# Changes to a minibinder against the DNA polymerase III chi subunit

The target is the DNA polymerase III chi subunit from Ectothiorhodospiraceae.

Target sequence: MTRVAFYLLAARDEQARRLFACRLARKVSRMGHHVHIHTPDAGSTDEMDRLLWTFEDIAFLPHGTDVNDPDSPVTVHDQAAPADRCDVLINLAPEVPEYFGRFERVADLVGGDATARARGRERYRFFKERGYPLEHHEIDP

Starting binder: SEEVKRRIEALMEGVFATRAIYEAELKELRAELRRSGLSSPETQEEFKDTKIAIMYMLWAALIALNRLLREVEEADRRRQ

The two are predicted to dock like this:
């Protein structure tokens, strides 16, 4: 049921990965889908929430950290996940979030550094061993 | 200068603090509309439009401040 896509970023800095997440969230949100962004911790949640305000000078993207707010096409949180509207999950954490299976689609963003790639391979194996449909994309800077 | 950047960043923090206040008050207002029996489809739609308008206002302020910050940072680099 859940379809999984891995995005392999050449860029090694975390800000580039966060910016890619913002752009993906905007693209998917414009298609009419709800996007939930899973972050590794509260600080990362705050950074993503703030970045979603300013990443695009010409596009306003409504978002928030109240994961059940019906008026937010994009939600971001390090622990909570929406109870419904489980269309697309963007994973920024090193682990697969336990609630991933509620979502129709998972986008897993892998940073370009060796540690991130090794952890990304572990997550890829997790999905592959369980028979989820998988694809991957290489993203140049 | 660092003081100019600090003041711009303080203005942006003020907008984030204002956002937190509006989010809390709007959430309470939605709850009160339900308790008062005023949560018709029409009032729900108008509530959503109002919330989006408030967020758009805050977005415009943040974009303007962020542009100013980028311009100041660029000017500082040229001076070095």
């Amino acid at each position: 049921m859940t379809r999984v896509a891995f995005y392999l970023l050449a860029a090694r800095d975390e800000q580039a990965r966060r910016l890619f997440a913002c752009r993906l969230a905007r693209k998917v949100s414009r298609m009419g889908h709800h996007v939930h962004i899973h972050t590794p911790d509260a600080g990362s949640t705050d950074e993503m929430d703030r970045l979603l305000w300013t990443f695009e000078d010409i596009a306003f993207l409504p978002h928030g950290t109240d994961v059940n707010d019906p008026d937010s096409p994009v939600t971001v949180h390090d622990q909570a996940a929406p109870a419904d509207r489980c269309d697309v999950l963007i994973n920024l954490a090193p682990e697969v979030p336990e609630y991933f299976g509620r979502f129709e689609r998972v986008a897993d963003l892998v940073g370009g550094d060796a540690t991130a790639r090794a952890r990304g391979r572990e997550r890829y194996r997790f999905f592959k061993e369980r028979g989820y449909p998988l694809e991957h994309h290489e993203i140049d800077p | 200068s660092e003081e100019v950047k600090r003041r711009i960043e303080a203005l942006m923090e003020g907008v984030f603090a204002t956002r937190a206040i509006y989010e809390a008050e709007l959430k309470e207002l939605r709850a009160e509309l339900r308790r008062s029996g005023l949560s018709s489809p029409e009032t729900q739609e108008e509530f959503k439009d109002t919330k989006i308008a408030i967020m758009y206002m805050l977005w415009a302020a943040l974009i303007a401040l962020n542009r100013l910050l980028r311009e100041v940072e660029e000017a500082d680099r040229r001076r070095q």

All structures and outcomes here are computed, and none is measured.

## Trial 1: L58V/R70M

Binder Leu58 rests against target Trp53, and binder Arg70 forms a salt bridge with target Asp57. With L58V/R70M, the complex is predicted to form about as readily as the baseline, here the starting design. Val58 still reaches Trp53, while Met70 makes no lasting contact, suggesting that this bridge is dispensable. Neither change is kept.

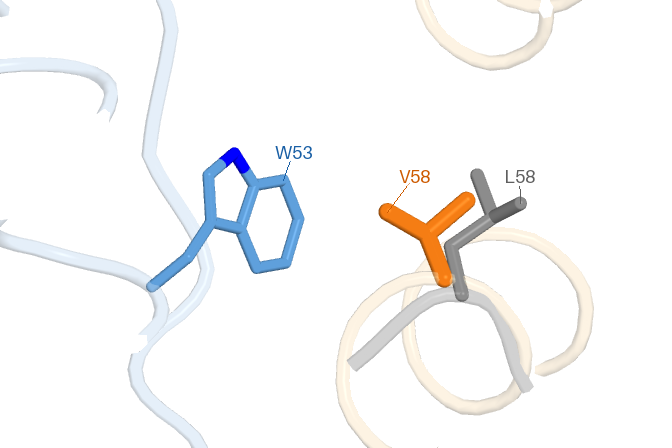
L58V beside target Trp53, with the old side chain gray, the new one orange and target residues blue. These views use one predicted model apiece and draw its polar contacts as dashes; a bond that most other predictions lack is treated as absent in the text.

## Trial 2: R19Q/L62V

Binder Arg19 pairs with target Asp49 and hydrogen-bonds to the target's His63 backbone. Both it and binder Leu62 contact target Trp53. The R19Q/L62V binder is predicted to bind more weakly than the baseline. Gln19 retains only the Trp53 contact, and the shorter Val62 hardly reaches the target. Either loss could be responsible.

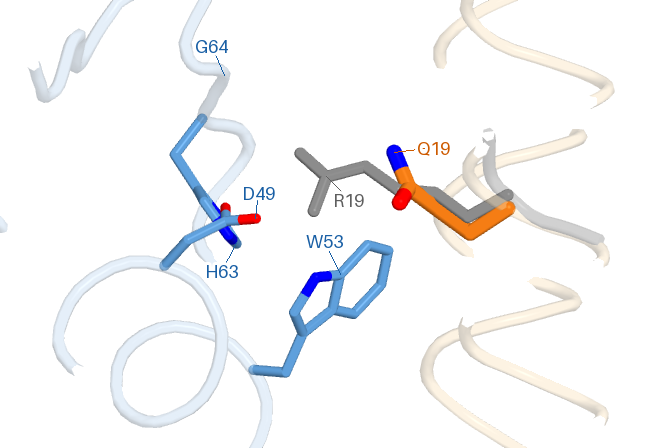
R19Q with target Asp49, Trp53, His63 and Gly64.

## Trial 3: I52F/M55R

Binder Ile52 touches target Pro62, and binder Met55 lies against target Trp53, Phe60 and Pro62. I52F/M55R gives a tighter predicted binder and becomes the baseline. Phe52 packs against Phe60. Arg55 keeps the aromatic contacts, forms a salt bridge with target Asp69, and hydrogen-bonds to target Ser72 and the His63 and Asp71 backbones. A long, cationic side chain plausibly suits this acidic loop, although Phe52 may share the credit.

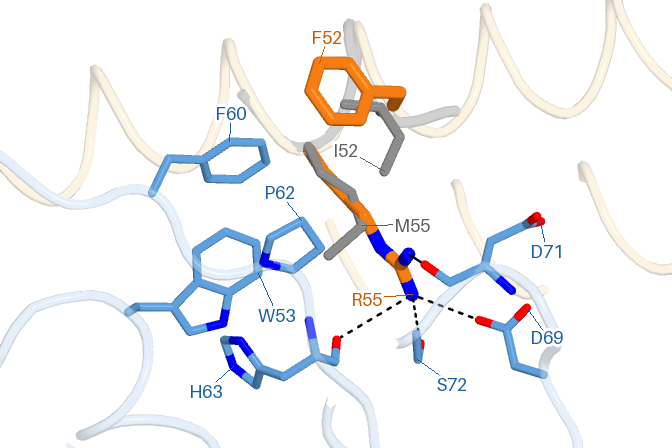
I52F/M55R with target Trp53, Phe60, Pro62, His63, Asp69, Asp71 and Ser72.

## Trial 4: A24E/D49E

Neither Ala24 nor Asp49 of the binder makes sustained contact with the target. Predicted binding of the A24E/D49E variant is stronger than that of the baseline, and both changes are carried forward. Neither glutamate engages the target either. Elsewhere, binder Arg30 gains a bridge to target Asp69, and binder Leu58 regains contact with target Trp53 as Arg55 loses it. The benefit may be indirect, since glutamate favors helices more than aspartate does.

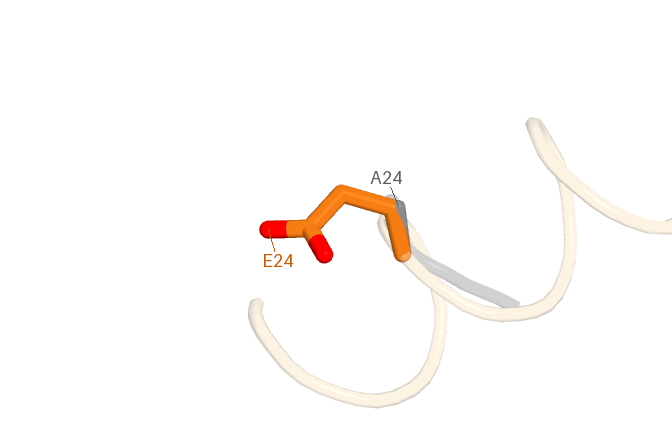
A24E, with no target residue near enough to be drawn.

## Trial 5: F47Y/W59T

Binder Phe47 grazes target Asp71. Binder Trp59 lies across target Trp53 and the loop from Asp57 to Phe60, and hydrogen-bonds to the Trp53 backbone. Following F47Y/W59T, the binder is expected to bind far less tightly. Tyr47 remains marginal, while Thr59 touches only Trp53 and Phe60 and loses the hydrogen bond. Threonine is probably too small to replace the indole, though Tyr47 may also contribute.

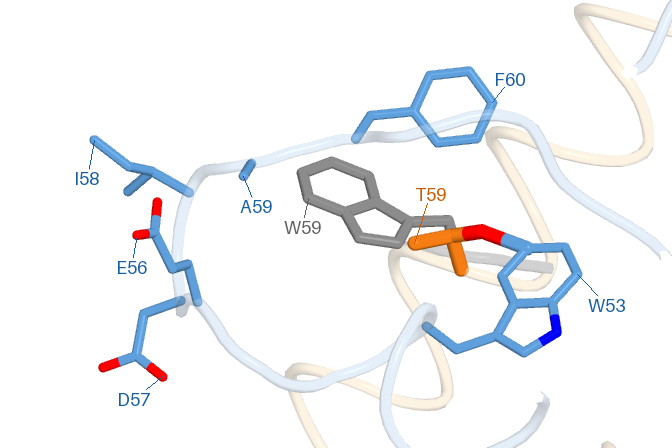
W59T with target Trp53 and Glu56 through Phe60.

## Trial 6: R19M/R55E

Binder Arg19 engages target Asp49, Trp53 and His63, while binder Arg55 engages target Phe60, Asp69, Asp71 and Ser72. R19M/R55E is probably looser than the baseline, according to the prediction. Met19 touches Trp53, and Glu55 touches Trp53 and Phe60, but the polar contacts of both arginines disappear. Their loss from this acidic surface is a likely cause.

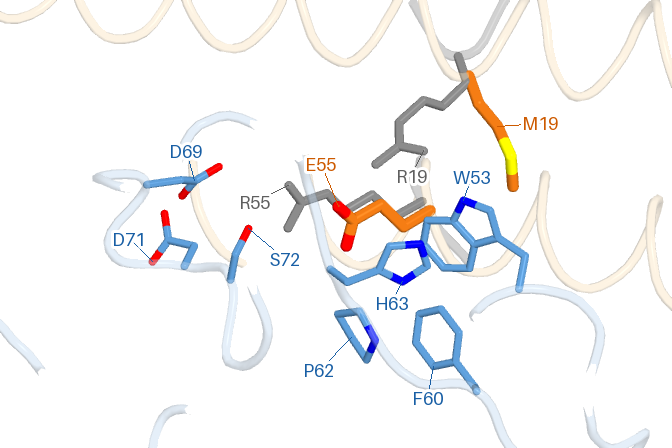
R19M/R55E with target Trp53, Phe60, Pro62, His63, Asp69, Asp71 and Ser72.

## Trial 7: S39A/Y56E

Binder Ser39 sits in a loop with no stable target contact, and binder Tyr56 packs against target Phe60. With S39A/Y56E, the complex is predicted to form less readily. Ala39 stays off the interface, Glu56 only brushes Phe60, and binder Phe52 also loses that ring. A carboxylate is presumably a poor cover for this nonpolar residue.

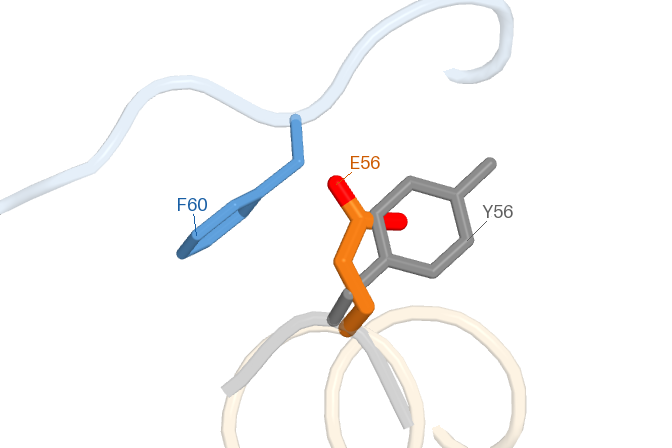
Y56E beside target Phe60.

## Trial 8: F47S/L58M

Binder Phe47 lies at the edge of target Asp71, and binder Leu58 meets target Trp53. The F47S/L58M binder is predicted to bind much more weakly than the baseline. Ser47 has no persistent contact, and Met58 scarcely touches Trp53. These small losses do not readily explain so large an effect; Phe47 may help support the binder's own fold.

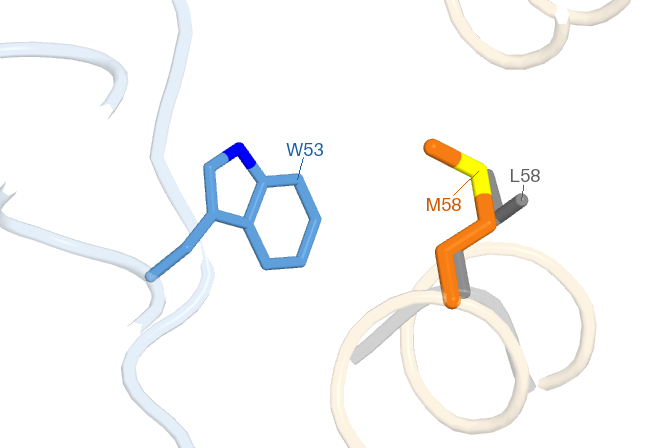
L58M beside target Trp53.

## Trial 9: R55Q/W59H

Binder Arg55 bonds to the target's acidic loop, and binder Trp59 spans target Trp53 and Asp57 through Phe60. R55Q/W59H gives a far looser predicted binder. The complex cannot be modelled reliably, so no new contacts can be assigned. Removing both the charge and the large ring plausibly undermines the center of the interface.

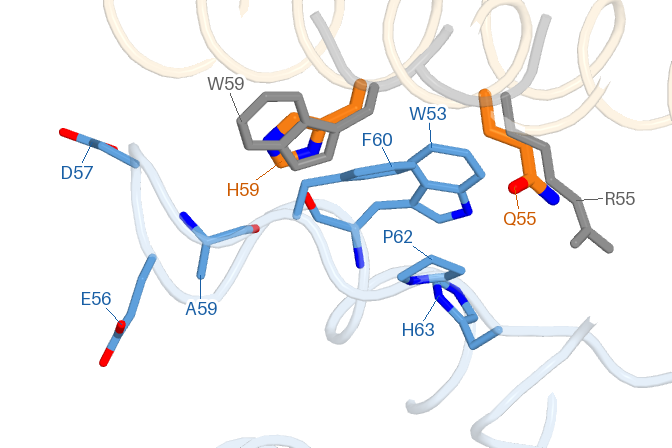
R55Q/W59H with target Trp53, Glu56, Asp57, Ala59, Phe60, Pro62 and His63.

## Trial 10: R19M/R55N

Binder Arg19 and Arg55 form salt bridges with target Asp49 and Asp69, respectively. Predicted binding of the R19M/R55N variant is much weaker than that of the baseline. Met19 and Asn55 contact only the target's aromatic residues. This variant differs from that of trial 6 solely in having asparagine rather than glutamate, yet falls further. Charge alone therefore seems insufficient, and length or helix preference may also matter at position 55.

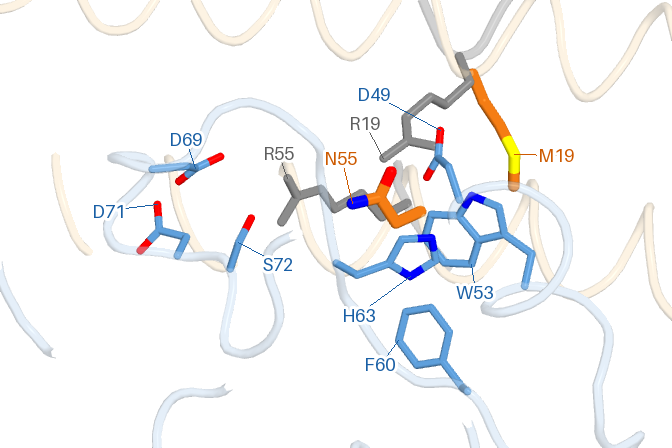
R19M/R55N with target Asp49, Trp53, Phe60, His63, Asp69, Asp71 and Ser72.

## Trial 11: F47L/L62V

Binder Phe47 makes glancing contact with target Asp71, and binder Leu62 rests on target Trp53. Following F47L/L62V, the binder is expected to bind much less tightly. Leu47 has no lasting contact, Val62 only skims target Trp53 and Thr54, and binder Ile63 loses Thr54. Valine again appears too short, although its effect cannot be separated from that of replacing Phe47.

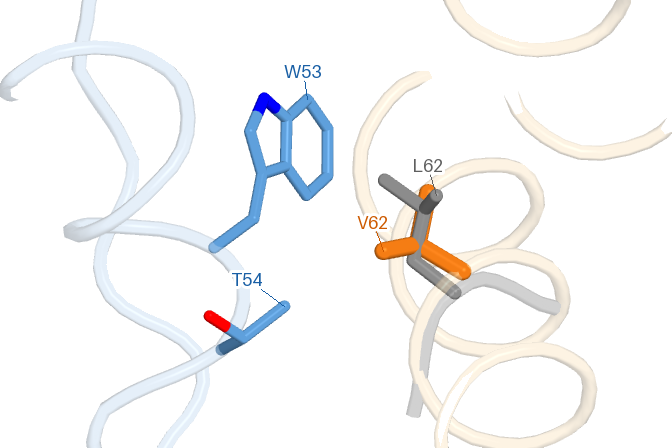
L62V with target Trp53 and Thr54.

## Trial 12: R55N/N66Y

Binder Arg55 links target Phe60 with Asp69, Asp71 and Ser72, and binder Asn66 sits against target Thr54. The prediction marks R55N/N66Y as probably far looser than the baseline. Asn55 retains only Phe60, and Tyr66 makes no consistent contact. Asparagine seems unable to reach the acidic loop, and tyrosine may be too bulky to settle beside Thr54.

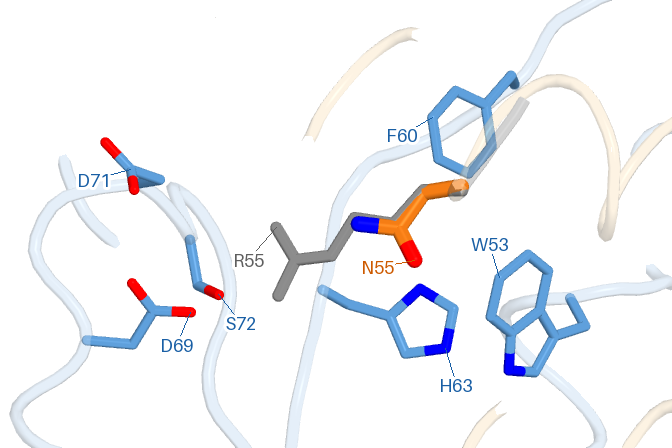
R55N with target Trp53, Phe60, His63, Asp69, Asp71 and Ser72.

## Trial 13: E13D/F16L

Binder Glu13 pairs with target Arg50, and binder Phe16 packs against target Arg50 and Trp53. With E13D/F16L, the complex is predicted to form less readily. Asp13 and Leu16 preserve these contacts, but binder Leu58 loses Trp53 and binder Arg30 loses target Asp69. The smaller side chains may hold the same partners less snugly.

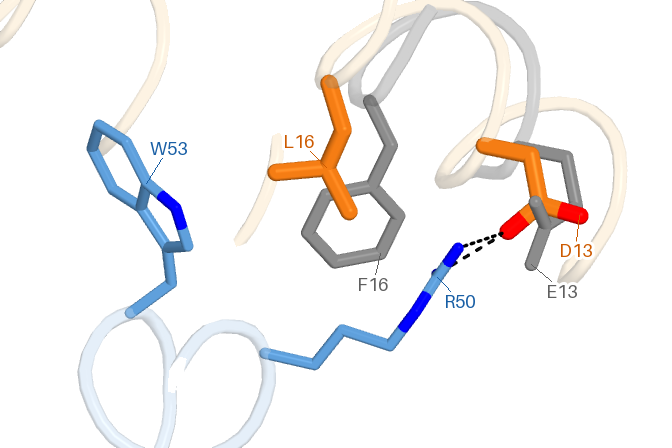
E13D/F16L with target Arg50 and Trp53.

## Trial 14: K51R/L58M

Binder Lys51 bridges target Asp69 and Asp71 and also packs against the latter; binder Leu58 touches target Trp53. The K51R/L58M binder is predicted to bind more weakly than the baseline. Arg51 keeps the bridges but not the packing, and Met58 still meets Trp53. Binder Arg19 and Arg30 lose their bonds to target His63 and Asp69, respectively, but the cause of the decline is unclear.

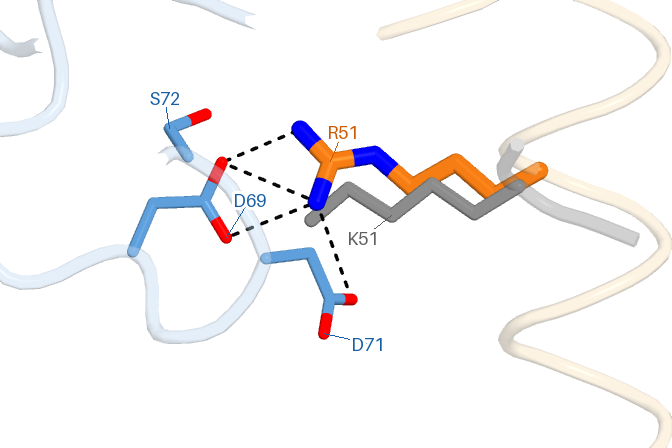
K51R with target Asp69, Asp71 and Ser72.

## Trial 15: R55N/Y56I

Binder Arg55 and Tyr56 both contact target Phe60, and Arg55 also bonds to target Asp69, Asp71 and Ser72. R55N/Y56I gives a looser predicted binder than the baseline. Both new residues still meet Phe60, and Asn55 adds target Trp53. The missing polar bonds at position 55 are the most apparent explanation, though Ile56 may play a part.

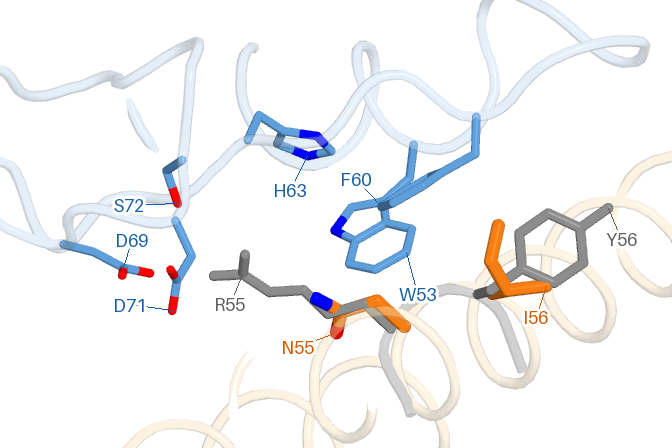
R55N/Y56I with target Trp53, Phe60, His63, Asp69, Asp71 and Ser72.

## Trial 16: E13A/N66D

Binder Glu13 forms a salt bridge with target Arg50, and binder Asn66 touches target Thr54. Predicted binding of the E13A/N66D variant is far weaker than that of the baseline. Ala13 loses the bridge, while Asp66 stays against Thr54. The loss of charge pairing may be compounded by a new negative charge close to an acidic stretch of the target.

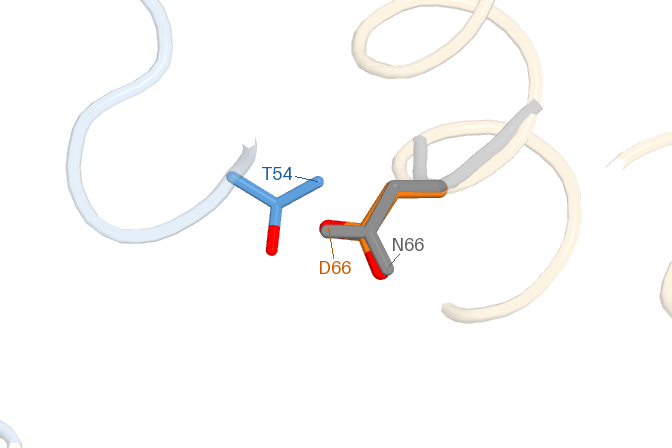
N66D beside target Thr54.

## Trial 17: R19H/K51R

Binder Arg19 contacts target Asp49, Trp53 and His63, and binder Lys51 pairs with target Asp69 and Asp71. Following R19H/K51R, the binder is expected to bind about as tightly as the baseline, which is retained. His19 keeps only Trp53, and Arg51 preserves its bridges, while binder Lys27, Arg30 and Arg55 lose bridges to the acidic loop. Individual salt bridges, including that of Arg19, thus appear expendable in some settings. The histidine ring may compensate against Trp53.

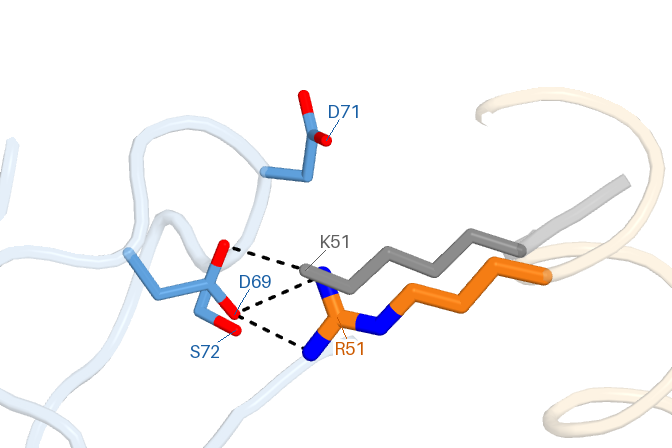
K51R beside target Asp69, Asp71 and Ser72.

## Trial 18: E13S/I63K

Binder Glu13 pairs with target Arg50, and binder Ile63 packs against target Thr54 and Asp57. E13S/I63K is probably much looser than the baseline, as modelled. Ser13 loses Arg50, and Lys63 touches only Asp57, without forming a salt bridge. Binder Trp59 also loses target Asp57 and Ile58. Both the missing acid and the disturbed packing could contribute.

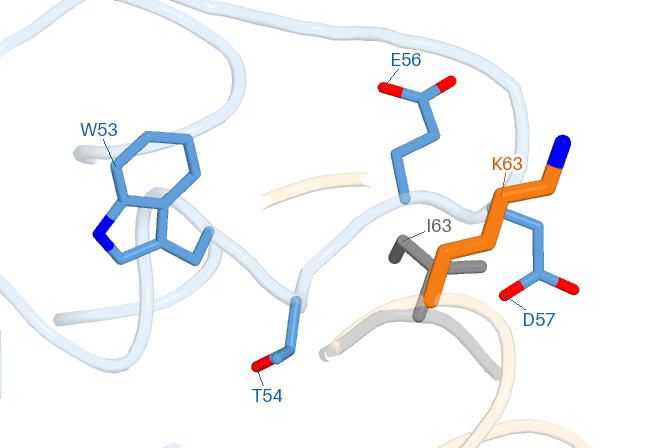
I63K with target Trp53, Thr54, Glu56 and Asp57.

## Overall best design

The best design comes from trial 4 and carries A24E/D49E/I52F/M55R. It has a confidently modelled interface and is predicted to bind far more strongly than the starting design.

Final binder: SEEVKRRIEALMEGVFATRAIYEEELKELRAELRRSGLSSPETQEEFKETKFAIRYMLWAALIALNRLLREVEEADRRRQ

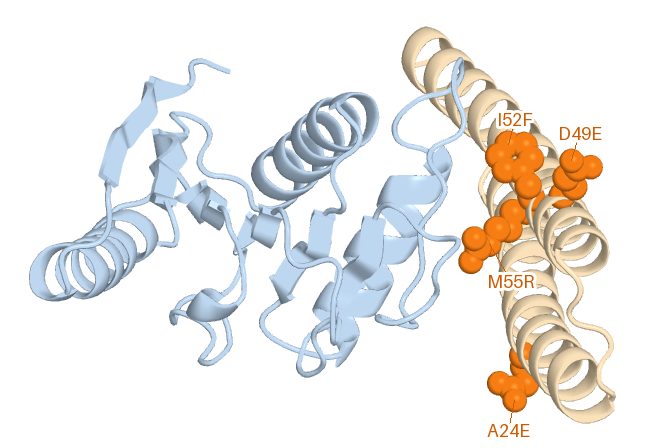
The final complex, with the target pale blue, the binder pale orange and side chains that differ from the start as orange spheres.

## What the target favors

Because changes come in pairs, preferences at single positions remain inferences. The predictions favor broad nonpolar coverage of target Trp53 and Phe60, centered on binder Trp59. Binder Phe16 and Leu62 flank Trp53, Phe52 and Tyr56 cover Phe60, and Ile63 and Asn66 meet target Thr54. Binder position 58 appears to accept leucine or valine, whereas both methionine variants fare worse.

Around this core, the predictions favor arginine at binder position 55 and a basic residue at 51, facing target Asp69 and Asp71, with glutamate at 13 opposite target Arg50. Binder position 19 appears to tolerate arginine or histidine, and the Arg70 bridge seems optional. Away from the interface, the binder's Glu24/Glu49 pair is favored, as is retaining Phe47.

The predictions argue against smaller side chains at binder positions 59 and 62, replacing Arg55, removing the acid at 13, and introducing charge at 56, 63 or 66.